Student: The target is a SET domain protein-lysine methyltransferase: MDVSTYISQKGKKGAKSKIEGRGLLAVKPIKKGEIVAIKGGHIIDWETLKKHEKLIGASYLQIADDFILAPLTKSEIDKVMMFLNHSCSPNVGVRGEITFVAMRDIKAGEELTIDYAMIDDNNYRMKCSCGARNCRKVVTGKDWKRKDLQRKYGNYFSTFLLAKIKREK

The starting nanobody is: EVQLVESGGGLVQAGGSLRLSCAASGSIYRINGMGWYRQAPGKQRVVVASIGFLGTTDYSNSVKGRFTISRDNAKNTVYLQMNSLKPEDTAVYYCWLGSYYSGDYWGQGTQVTVSS

Backbone model:
Amino acid sequence: MDVSTYISQKGKKGAKSKIEGRGLLAVKPIKKGEIVAIKGGHIIDWETLKKHEKLIGASYLQIADDFILAPLTKSEIDKVMMFLNHSCSPNVGVRGEITFVAMRDIKAGEELTIDYAMIDDNNYRMKCSCGARNCRKVVTGKDWKRKDLQRKYGNYFSTFLLAKIKREK
Amino acid sequence: EVQLVESGGGLVQAGGSLRLSCAASGSIYRINGMGWYRQAPGKQRVVVASIGFLGTTDYSNSVKGRFTISRDNAKNTVYLQMNSLKPEDTAVYYCWLGSYYSGDYWGQGTQVTVSS
């Protein structure tokens, strides 16, 4: 069974990014609500991720507290990666756990980006230079707890994070 | 553009210690890992130590127990504490950062010389 990520025909993955390295680029206009990607991969736990850490790197998507969607072989890496870079001013959000949708109309030529706050609840930290005026400078796997981001992104968090946000209200 | 800036190299007596630092400038979101390679004169560049995205460390057999790699993810900085240095550790040490999104980045290298 192929574990490939679906990428909309209106997107080109692996294109040169203005943010960092390679990214996902809109090559046609995308309307608000359109699906831009559906993440593939194997369902694994954190212990398995740690055992394959060098192979997988940051190519995973967290889908629950204890479960991750990730490639498990070198040949799967490019098939599974979305190339969806982080931005503190994103244009993509989550529907469900694995479906990524446009949060607004997106012009051809724009890079598709997501705020990792909408997908992570873990101990991850990284330096951010996305260039947004309100850039957080450090992005963490606990950013979903920030009230300003909860208001900004509303229901575009992954489902397991939405449940956590509702329980903490 | 990402640049890696090494520091901490130098001349040291056998049995001594050095601490190497490598800071990544620019924006790096999604790394697979960071680490240190070294190249002795007339030899190939080989891995010394690496630290993965989740913090798992690996060491070459020749440095296990003597060298310690660590990382500050918020600063994208990696460190190599080198203890009980031997003349065989003499080499140019290169910082490495790997990312499927950005590719591999290498520092310019810092010389470590261990005199007997």

Where do they meet?

Tutor: Numbering each chain sequentially, the binder's CDR1 lies against target E20, H86 and Y116, CDR2 against target E53, K54 and Y60, and CDR3 against target R22, M81 and F83. All structures and binding effects here are predicted, not measured. Each trial mutates the template, the best design so far.

Student: Is Y100F/S102A, in CDR3, neutral for binding?

Tutor: No, it is predicted to be detrimental. Both mutations remove hydroxyls: Y100 hydrogen-bonds to the backbone of target L55, and S102 to target E20. Those bonds may matter, but the variant has no reliable pose to inspect.

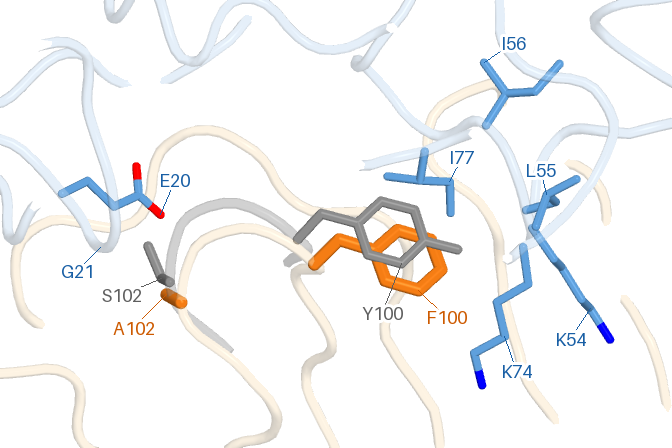
Y100F/S102A near target E20 and L55, with old side chains gray, new ones orange and target residues blue. Each close-up shows one of several predicted models, with close polar atoms joined by dashes; a bond that most other predictions lack is treated as absent in the text.

Student: Is F53Y/S102F a gain, a loss or neutral?

Tutor: A predicted loss. F53, in CDR2, nestles against target G57, A58, Y60 and Y124. An added hydroxyl might fit poorly there, or phenylalanine might crowd target E20; the model cannot place this variant confidently.

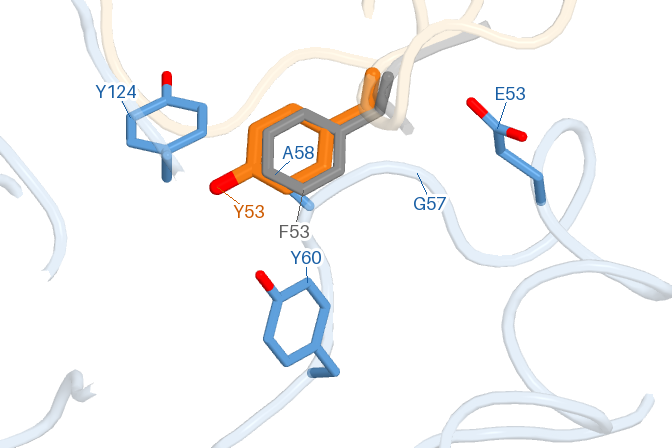
F53Y near target G57, A58, Y60 and Y124.

Student: Is R30N/I31L, in CDR1, a downgrade?

Tutor: Yes, a large predicted downgrade. R30 rests on target A58 and Y116, while I31 only grazes the target. No dependable pose emerges, but asparagine plausibly lacks arginine's reach.

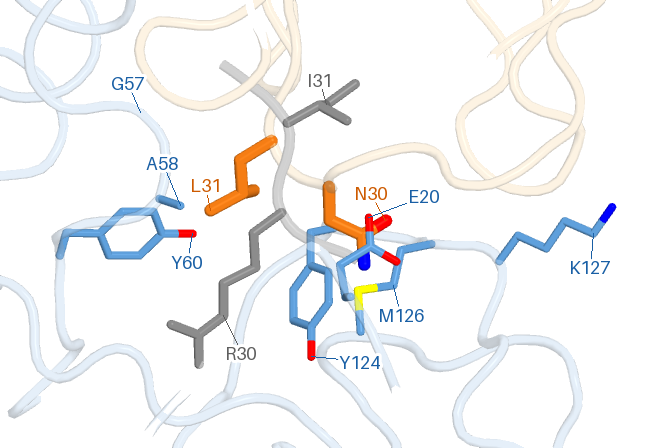
R30N/I31L near target G57, A58 and Y124.

Student: Does R30T/L54R improve on the template?

Tutor: No, it is a long step backward in the model, with no settled pose. Threonine also shortens position 30. L54, in CDR2, contacts target L49 and E53, and arginine there might be repelled by nearby target lysines.

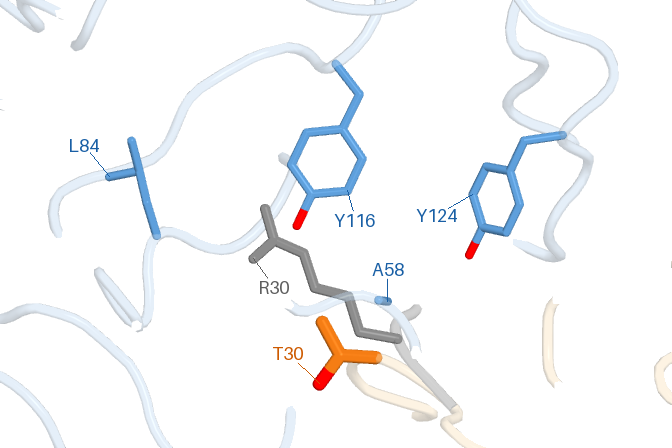
R30T overlaid on the template's pose, near target A58 and Y116.

Student: Would I regret ordering Y29W/S102G?

Tutor: Probably; predicted binding worsens. Y29, in CDR1, sits among target I19, E20, H86, M126, C128 and C130, hydrogen-bonding to the C130 backbone. Tryptophan may be too bulky, though the pose is uncertain and S102 changes too.

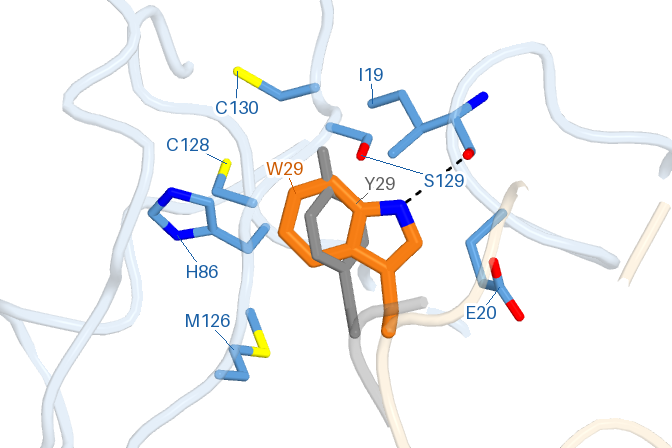
Y29W near target I19, H86, M126 and C130.

Student: Does Y101Q/S102N improve recognition?

Tutor: No, predicted recognition is about the same, so the template stays. Q101 keeps tyrosine's contacts with target M81 and F83, still hydrogen-bonds to R22 and adds a bond to N85. N102 touches target G21 and forgoes serine's bond to E20, so that bond seems dispensable here.

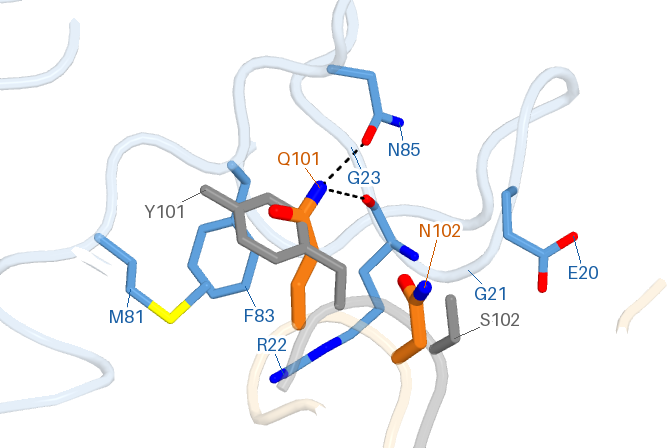
Y101Q/S102N near target G21, R22, F83 and N85.

Student: Is R30L/S50D a neutral change?

Tutor: No, it is computed to be detrimental. S50, in CDR2, hydrogen-bonds to target K54, which aspartate could in principle complement. Leucine, however, removes length and charge at 30. Without a trustworthy pose, neither can be singled out.

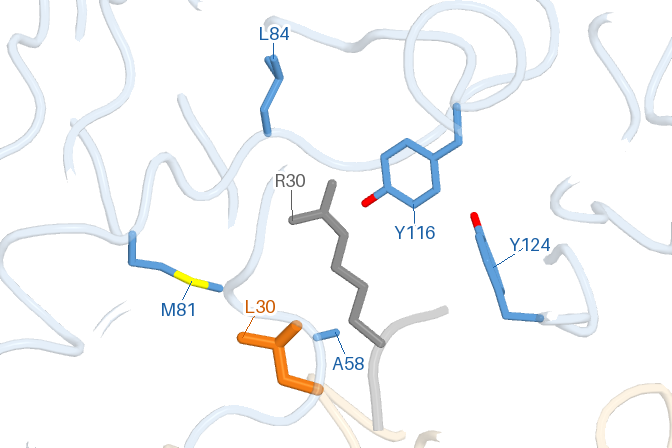
R30L near target A58, Y116 and Y124.

Student: How would you label G52S/L54K?

Tutor: A large predicted loss, with the binding position unresolved. G52, in CDR2, merely brushes target E53. Like arginine, lysine at 54 replaces a hydrophobic contact with positive charge near target K50, a possible shared cause.

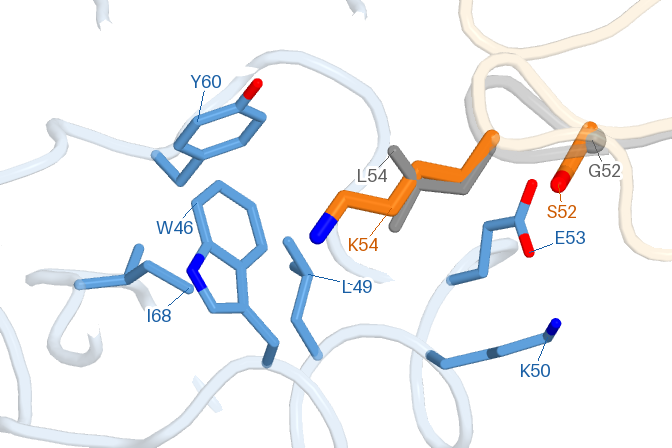
G52S/L54K overlaid on the template's pose, near target L49, K50 and E53.

Student: Should R30K/G52L count as a downgrade?

Tutor: No, it is a predicted upgrade and becomes the template. K30 preserves the contacts with target A58 and Y116. L52 lies against target E53 and K54, apparently filling space glycine leaves empty. Binder L54 gains contact with target K50, although S50 loses its bond to target K54.

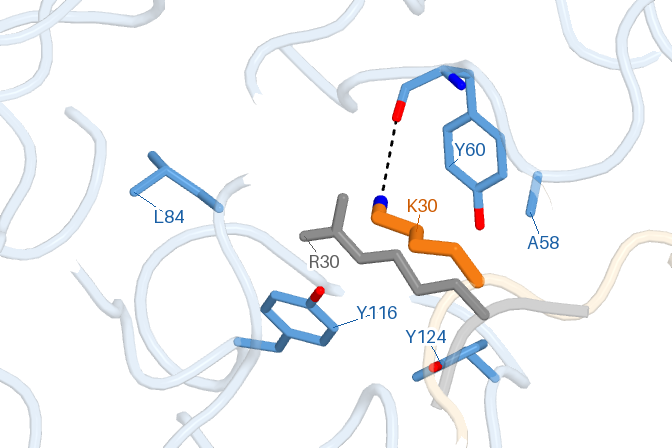
R30K near target A58, Y116 and Y124.

Student: Is G33E/M34Q, in CDR1, an improvement?

Tutor: Yes, a predicted improvement, and it is carried forward. Neither original residue holds a steady target contact. E33 now forms a salt bridge with target K54, the likeliest explanation, since Q34 still makes no lasting contact.

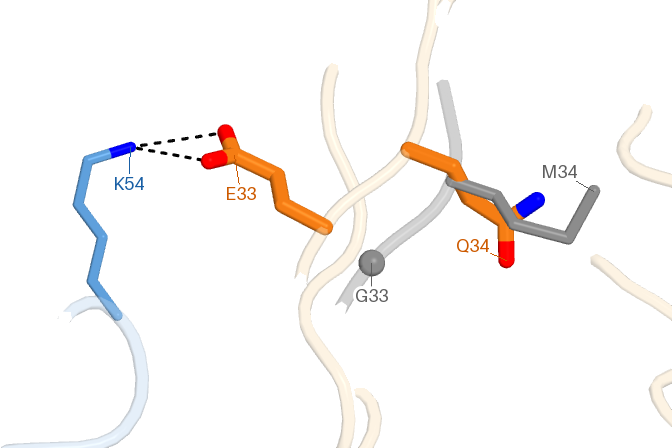
G33E/M34Q near target K54.

Student: Is G98K/Y101N, in CDR3, an order I'd regret?

Tutor: No, predicted binding improves, making this the template. N101 trades ring packing on target M81 and F83 for added hydrogen bonds to E20, R22 and N85, which suits a small amide. Position 98 has no steady contact before or after. Binder K30 gains a salt bridge with target D120, while Y100 loses its bonds to target R22 and L55.

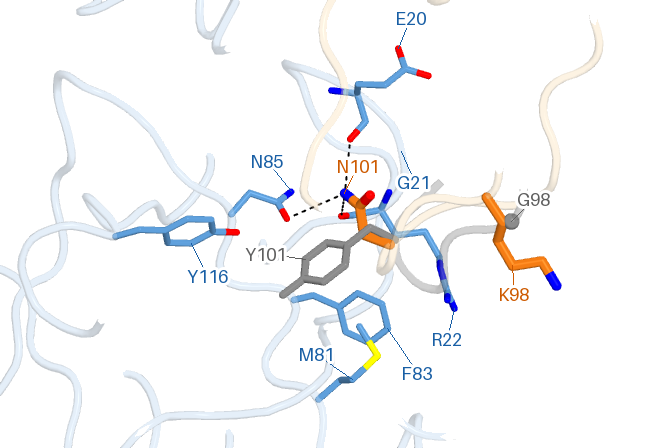
G98K/Y101N near target E20, R22 and N85.

Student: Does E33N/F53W confer better recognition?

Tutor: No, modelled recognition worsens. W53 retains phenylalanine's contacts and adds a hydrogen bond to target Y60, but uncharged N33 loses the salt bridge to target K54. That suggests the charge matters, though tryptophan may share the blame.

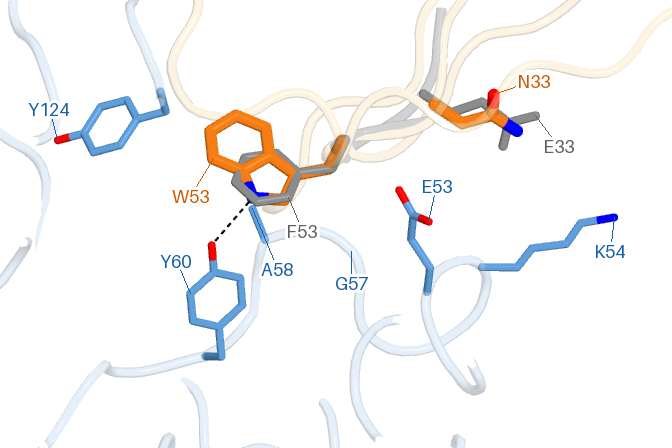
E33N/F53W near target K54, Y60 and Y124.

Student: Is K30P/I31Y neutral?

Tutor: No, the prediction is detrimental. P30 keeps only target A58, losing Y116, Y124 and the D120 salt bridge, while Y31 adds little. Binder N32 also loses its bond to the target A58 backbone. Position 30 again appears to need length and charge.

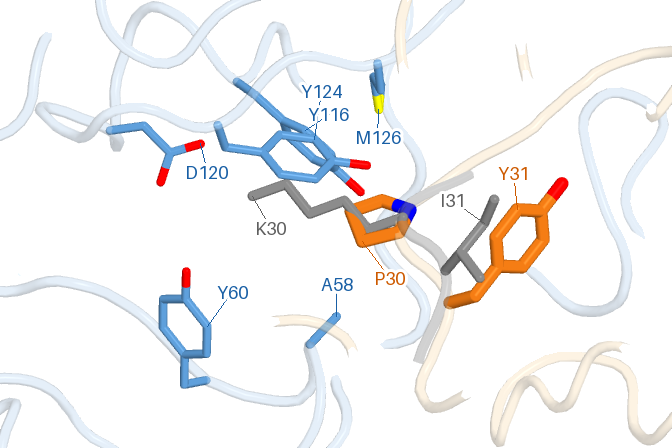
K30P/I31Y near target A58, Y116, D120 and Y124.

Student: Gain, loss or neutral for G26E/G55L?

Tutor: A computed loss. G26, in CDR1, skims target S129, and E26 finds no steady partner. G55, in CDR2, hydrogen-bonds through its backbone to target E53; L55 does not, perhaps because the turn needs glycine's flexibility. The bridge from binder K30 to target D120 also disappears.

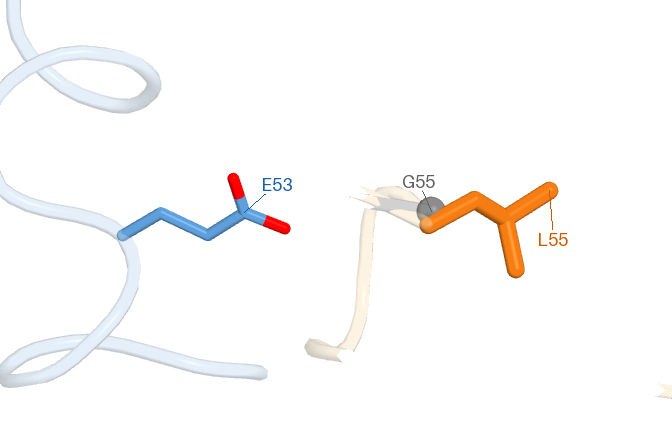
G55L near target E53.

Student: Is K30R/L52G a downgrade from the template?

Tutor: Yes, a predicted downgrade. R30 matches lysine's contacts, including target D120, whereas G52 gives up the packing on target E53 and K54. Binder D58 regains a salt bridge with target K54, but the leucine seems worth more, though it never changes alone.

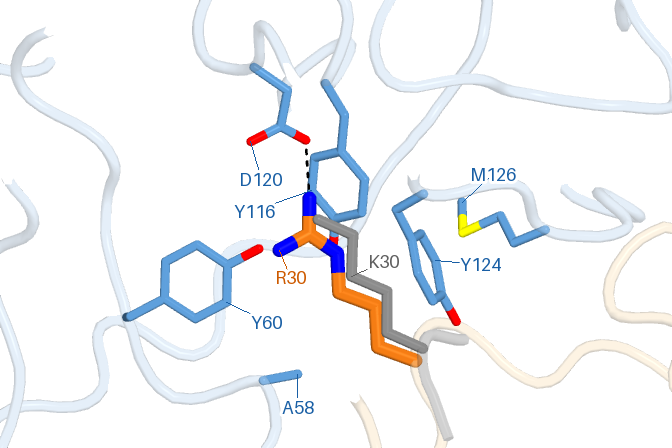
K30R near target Y116, D120 and Y124.

Student: Which design is best overall?

Tutor: The one carrying R30K/G33E/M34Q/G52L/G98K/Y101N, predicted to bind far better than the start, with a confidently modelled interface: EVQLVESGGGLVQAGGSLRLSCAASGSIYKINEQGWYRQAPGKQRVVVASILFLGTTDYSNSVKGRFTISRDNAKNTVYLQMNSLKPEDTAVYYCWLKSYNSGDYWGQGTQVTVSS

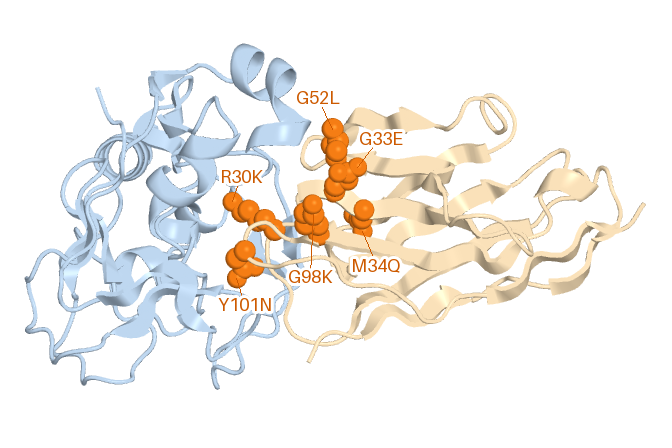
The final complex, with the target pale blue, the binder pale orange and side chains differing from the start as orange spheres.

Student: What does this target want from a binder?

Tutor: In CDR1, the predictions favor tyrosine at 29 against target H86, a long positive side chain at 30 reaching target Y116 and D120, and glutamate at 33 for target K54. In CDR2, they favor leucines at 52 and 54 against the helix bearing target E53, phenylalanine at 53 against target Y60 and Y124, and glycine at 55. In CDR3, they favor tyrosine at 100 against target M81 and asparagine at 101, bonding to target E20, R22 and N85.

They disfavor shorter, uncharged residues at 30, positive charge at 54, larger rings at 29 or 53, and losing the acid at 33. Because the mutations come in pairs, each single-position preference remains an inference.